Scientist: The target is the YolD-like protein from the Bacillus cereus group.

Target sequence: MYEKQNEVPMPILDEQKLELFNEIVCCAMAENKQVSISYQKQNKVYSEVGYIHYYDMVCNELRFRNQHDNVLYIKINHVTDIKYT

Starting nanobody, numbered sequentially along the chain: QVQLQESGGGLVQAGGSLRLSCAASGRTSPAPIMGWYRQAPGKERELVATITSSGRTEYADSVRGRFTIARDNAKNTVYLQMNSLNPEDTAVYYCNAVRLGEYSYRPERYWGQGTQVTVSS

Predicted complex (target, then binder):
């Protein structure tokens, strides 16, 4: 199996899952709630805990500040899970 | 821009019921979060209930079991069924909606003008 297809075409998420992620992002940002986010990057899955500071709806990209005060830019279509901590 | 219009407030005897409605206009898609807050004289505005566009609900402990929040996404309307009312429920009830701003990329909160609920003993 050739692994180079880990670049995810837009839009792989089904409509229901994408709608749920938008809801969680809106709620977490509006109430400044800490979340756990899991996402795929370069054929690996990462998890981070922190806060969503910004959501770029044109690029579908989250600006995320983790517990170490590092800023991450995460494409929402690469996200596998978001939940409150 | 979202405009919220509340209705259904009034005077009711303790033990009675009221149903509040709030219609949102200005945008066609459902707001991710809608809800009700209330403010009694001399107190801070407090959360009563919220409901997401997917139907997930949260309630303040003081109203759980007595109040039910529901929404109709097609009509962009949220409802609050209030049963077993007591004088401590007397307050101005405000409708709230939250959605991400189209150009701001941040949550924007919208409030209605409020509707008075008065529960007499």

All the structures and binding outcomes we discuss are computed predictions, and none is a measurement.

What does Ser54Met in the binder's CDR2 do?

Colleague: The starting design cannot be placed reliably on the target, so Ser54 has no known partners. The swap is expected to hurt. The mutant's placement is also uncertain, which leaves no contacts to explain why.

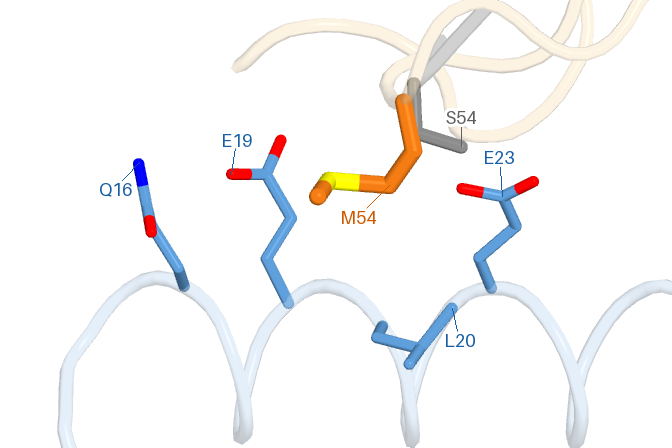
Ser54Met, with the old side chain in gray, the new one in orange, and target Gln16, Glu19, Leu20 and Glu23 in blue. In every panel, a dashed line is a polar contact in that particular model; the text counts only contacts that most of the models share.

Scientist: And Ile33Val, in CDR1?

Colleague: Ile33 has no assignable contacts either. This mutant scores below the starting design, which remains our template, the design each swap is made on. Valine is one carbon smaller, but without a dependable structure I cannot say what that costs.

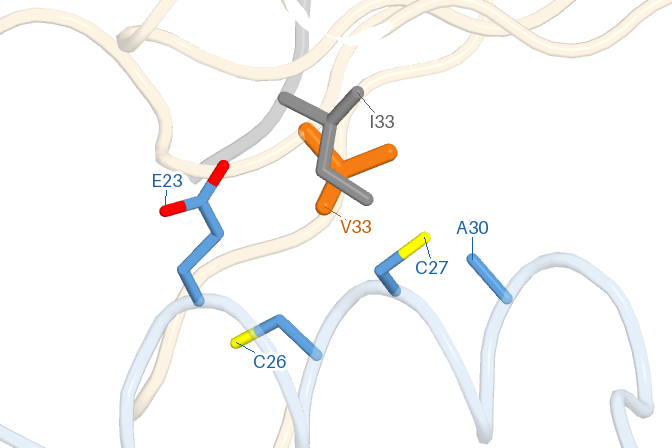
Ile33Val, shown with target Glu23, Cys26, Cys27 and Ala30.

Scientist: What about Leu100Met, in CDR3?

Colleague: What Leu100 touches is likewise unknown. Predicted binding is improved, and this mutant becomes the template. The binder now takes a defined position, with Met100 against target Cys26 and Met29 on a helix, Tyr55 on a strand and Met57 in a loop. Methionine is unbranched and flexible, so it may fit this sulfur-rich, nonpolar patch better than leucine.

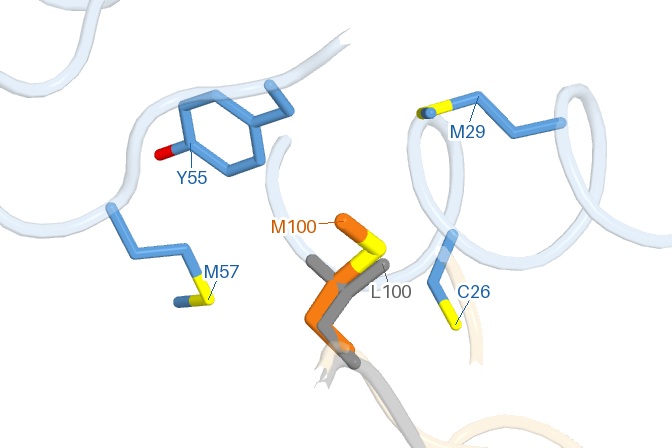
Leu100Met, shown with target Cys26, Met29, Tyr55 and Met57.

Scientist: How does Arg106His in the same loop fare?

Colleague: Arg106 lies against target Tyr54 and hydrogen-bonds to it. The swap is predicted to be neutral, and the template keeps arginine. Histidine only grazes target Met29, and binder Arg56 also loses its hydrogen bond to target Tyr84. That suggests neither bond contributes much here.

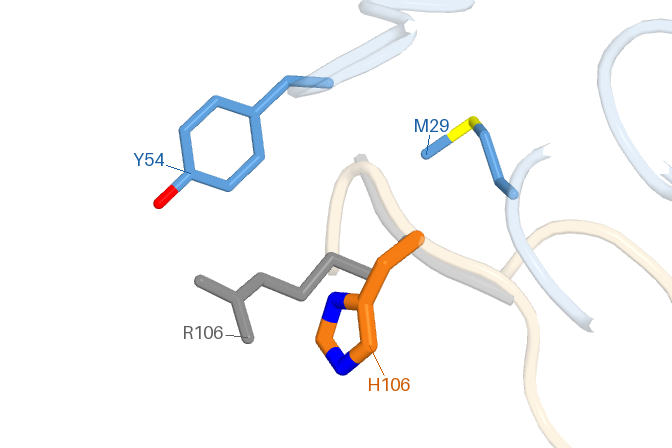
Arg106His, shown with target Met29 and Tyr54.

Scientist: What happens with Met100Trp?

Colleague: Met100 occupies the patch formed by target Cys26, Met29, Tyr55 and Met57. The predicted effect is negative. Tryptophan keeps those neighbors, reaches target Val25 and hydrogen-bonds to target Asn22, while binder Pro107 meets target Cys26. However, binder Arg56 and Arg106 lose their hydrogen bonds, and the backbone bond between binder Tyr105 and target Tyr55 disappears. The bulky ring probably displaces the loop. Since the arginine bonds seem dispensable, the backbone bond may be the costly loss.

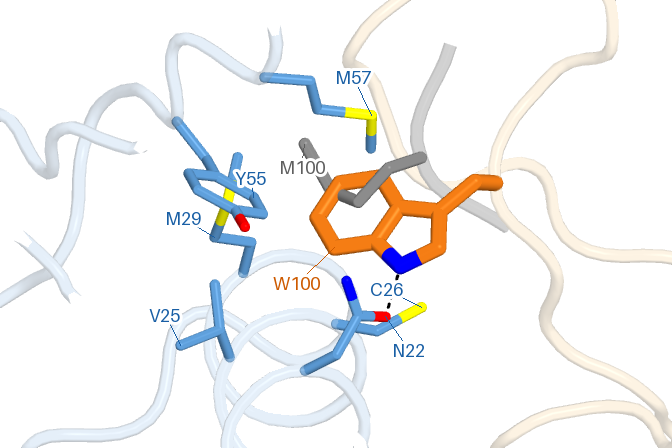
Met100Trp, shown with target Asn22, Val25, Cys26, Met29, Tyr55 and Met57.

Scientist: And Tyr105Asp, also in CDR3?

Colleague: Besides making that backbone bond, Tyr105 rests on target Tyr54 and Asp56. Predicted binding is reduced, and the binder no longer has a clear position. Aspartate offers little surface to the target's tyrosine and would put a negative charge beside its Asp56. Either could unsettle the backbone pairing.

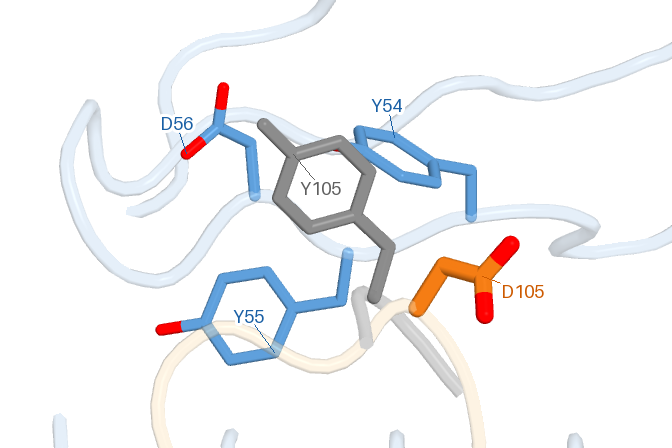
Tyr105Asp, shown with target Tyr54, Tyr55 and Asp56.

Scientist: Suppose CDR3 takes Arg99Gly, Arg106Glu and Arg109His together.

Colleague: Arg99 and Arg109 only brush target Cys26 and Ala30, respectively, while Arg106 bonds to target Tyr54. The mutant scores far below the template and has no trustworthy docked structure. Removing so much positive charge may suit this rather acidic site poorly, and glycine may loosen the loop, but no single swap can be blamed.

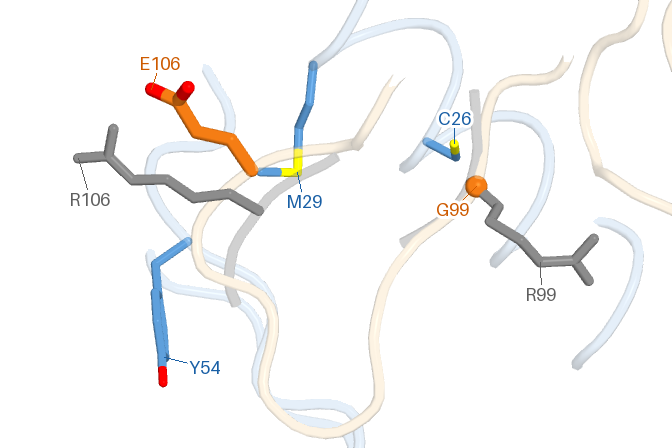
Arg106Glu and Arg99Gly, shown with target Cys26, Met29 and Tyr54.

Scientist: What does Arg56Ser do in CDR2?

Colleague: Arg56 leans on target Tyr84 and hydrogen-bonds to it, close to the positive charge of target Lys33. Predicted binding is essentially unchanged, so the template stays. Serine makes no lasting contact, and binder Glu58 ends up near target Glu31, a like charge. Relief from the lysine's repulsion may offset these costs.

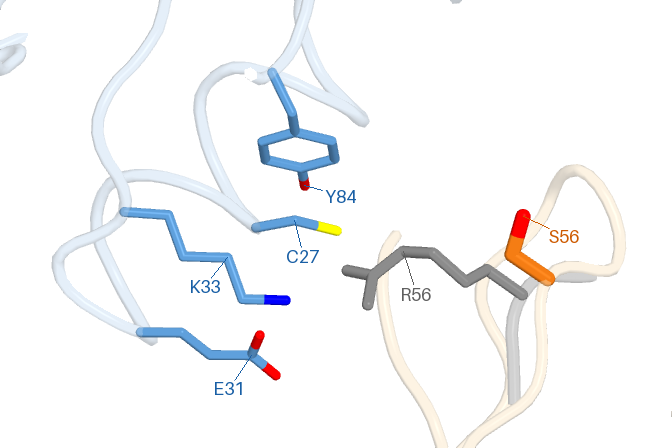
Arg56Ser, shown with target Cys27, Glu31, Lys33 and Tyr84.

Scientist: And Thr52Ile, in that loop too?

Colleague: Thr52 has only a glancing contact with target Cys27. The swap is predicted to be deleterious, and the binder's placement becomes uncertain. So light a contact does not explain this, though the position may need a small side chain or a hydroxyl.

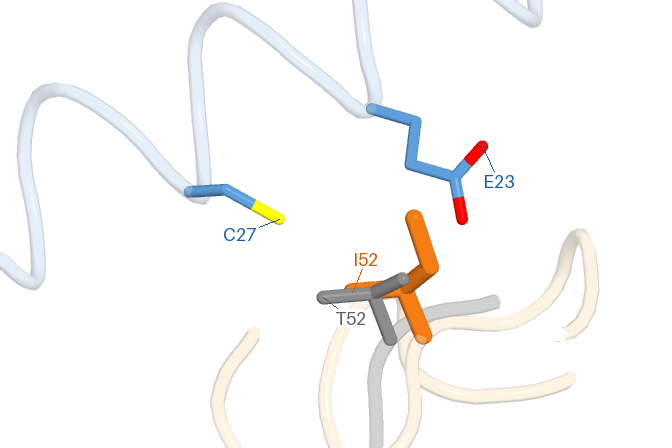
Thr52Ile, shown with target Glu23 and Cys27.

Scientist: How about Ser54Glu?

Colleague: In this template, binder Ser54 just reaches target Glu23. The swap is expected to hurt. Glutamate gains contact with target Leu20 but brings its negative charge close to Glu23. Repulsion is a likely cause, and since methionine here also scores below serine, size may matter too.

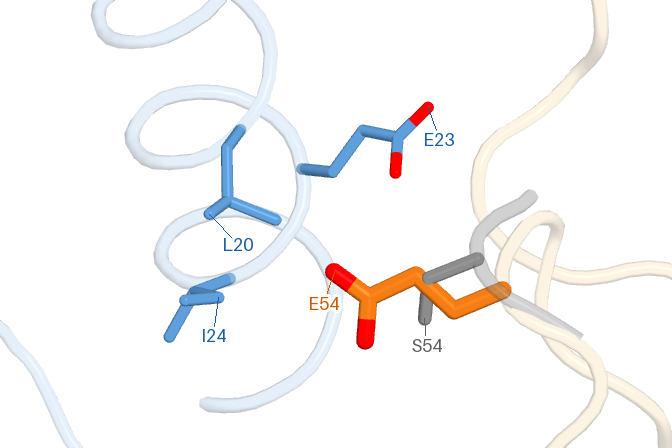
Ser54Glu, shown with target Leu20, Glu23 and Ile24.

Scientist: What of Ile33Val, Glu58Val and Arg99Tyr, one in each CDR?

Colleague: Ile33 sits against target Cys27, Glu58 forms a salt bridge with target Lys33, and Arg99 skims target Cys26. The predicted effect is strongly negative, with no reliable arrangement of the complex. Valine cannot keep the salt bridge, and Ile33Val alone scores below the starting design, but each swap's share is unknown.

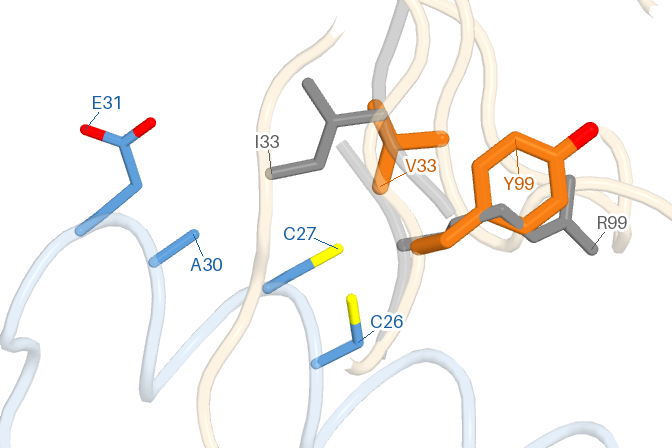
Ile33Val and Arg99Tyr, shown with target Cys26, Cys27, Ala30 and Glu31.

Scientist: And if Ile33Val and Glu58Val come with Arg106Pro?

Colleague: The original residues meet target Cys27, Lys33 and Tyr54, respectively. Predicted binding is greatly reduced, and again the binder cannot be placed. Proline restricts the backbone and could distort CDR3. The swaps shared with the previous mutant are also suspects, although that pair never appears on its own.

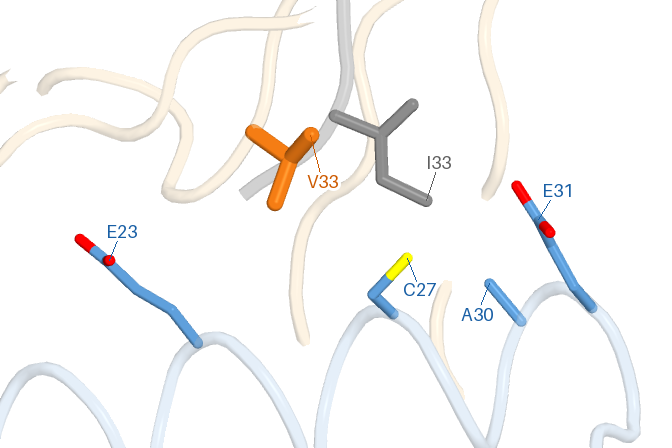
Ile33Val, shown with target Glu23, Cys27, Ala30 and Glu31.

Scientist: What comes of Ser54Asn, Arg56Trp and Pro107Leu?

Colleague: Ser54 lightly touches target Glu23, Arg56 bonds to target Tyr84, and Pro107 in CDR3 nestles against target Met29 and Ala30. This combination is predicted to be highly deleterious. Its structure is too uncertain to give contacts. Added bulk in CDR2 or the loss of proline's rigidity could be responsible, but I cannot separate them.

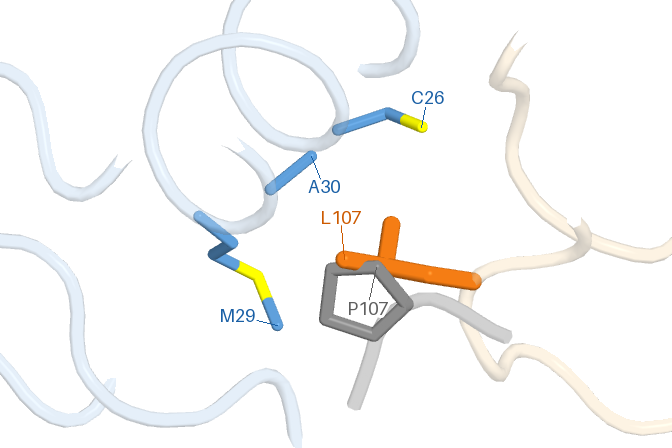
Pro107Leu, shown with target Cys26, Met29 and Ala30.

Scientist: How about Ser53Gly in CDR2, with Glu102Arg and Tyr105Arg in CDR3?

Colleague: Ser53 hydrogen-bonds to target Glu23, and Glu102 has no consistent partner. Tyr105 lies on target Tyr54 and Asp56 and pairs with the backbone of target Tyr55. Together the swaps are expected to help, and all three enter the template.

Gly53 bonds to Glu23 through its backbone, and Arg102 grazes target Val58. Arg105 preserves the backbone pairing and lies along target Tyr54, Tyr55 and Asp56. A more positive loop plausibly suits the area around Asp56, which would fit the Tyr105Asp result, but the credit belongs to the set.

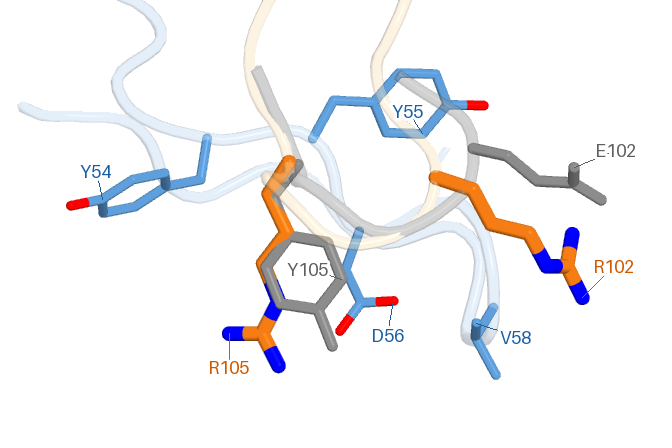
Tyr105Arg and Glu102Arg, shown with target Tyr54, Tyr55, Asp56 and Val58.

Scientist: What does Ile33Met do?

Colleague: Ile33 contacts Cys27 on the target's helix. The swap is predicted to be beneficial and is carried forward. Methionine keeps that contact and extends to target Glu31. Elsewhere, binder Pro32 now meets target Glu23, binder Pro107 meets target Cys26, and binder Arg106 bonds to the backbone of target His53. A longer, unbranched side chain may seat the loops more closely, whereas the shorter valine may fall short.

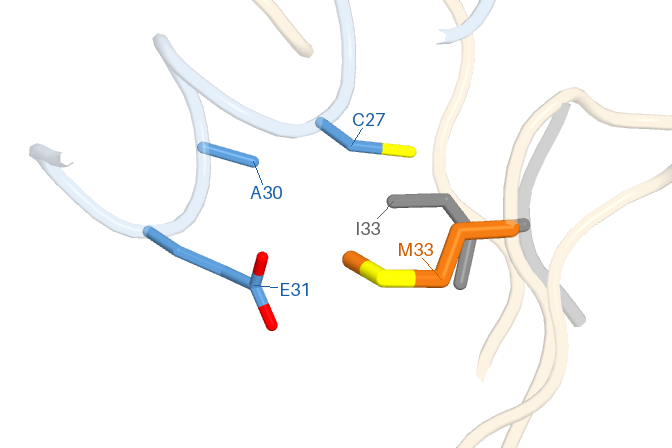
Ile33Met, shown with target Cys27, Ala30 and Glu31.

Scientist: And Arg56Glu?

Colleague: Binder Arg56 now has a salt bridge with target Glu31, while still bonding to target Tyr84 near Lys33. The mutant scores far below the template. The binder docks differently, with Glu56 forming a salt bridge to target Arg63. Serine is tolerated here in an earlier template, so repulsion from Glu31 may matter more than the loss of arginine.

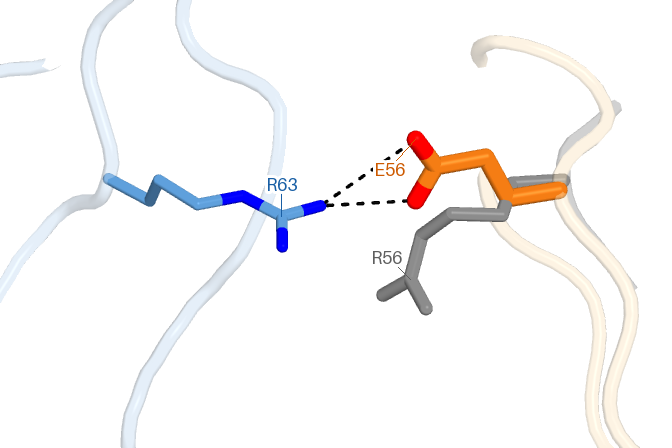
Arg56Glu, shown with target Arg63 and with the old binder laid onto the new pose.

Scientist: Which design comes out best overall?

Colleague: It is the template carrying Ile33Met, Ser53Gly, Leu100Met, Glu102Arg and Tyr105Arg. It scores far above the start, and its interface is predicted with confidence.

Final sequence: QVQLQESGGGLVQAGGSLRLSCAASGRTSPAPMMGWYRQAPGKERELVATITGSGRTEYADSVRGRFTIARDNAKNTVYLQMNSLNPEDTAVYYCNAVRMGRYSRRPERYWGQGTQVTVSS

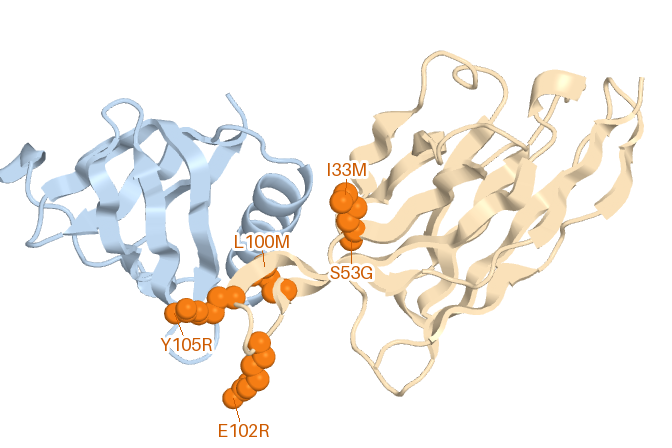
The whole final complex, with the target in pale blue, the binder in pale orange and the side chains that differ from the start as orange spheres.

Scientist: So what does this target want from a binder?

Colleague: The predictions favor flexible, nonpolar side chains against its helix. Binder Met100 fills the patch of target Cys26, Met29, Tyr55 and Met57, and binder Met33 spans target Cys27 and Glu31. The binder's Pro32 and Pro107 rest on the same helix.

Along the target's strand, they favor a backbone bond from binder position 105 to target Tyr55, with a long side chain, arginine or tyrosine, covering the neighboring residues. In CDR2 they favor small residues, with Thr52, Gly53 and Ser54 all hydrogen-bonding to target Glu23. Binder positions 56 and 106 seem more forgiving, accepting serine and histidine, respectively, in an earlier template.

The predictions argue against acidic residues at binder positions 54, 56 and 105, which face target Glu23, Glu31 and Asp56. They also disfavor valine at 33, isoleucine at 52, methionine at 54 and tryptophan at 100, where extra contact comes with the loss of the backbone pairing.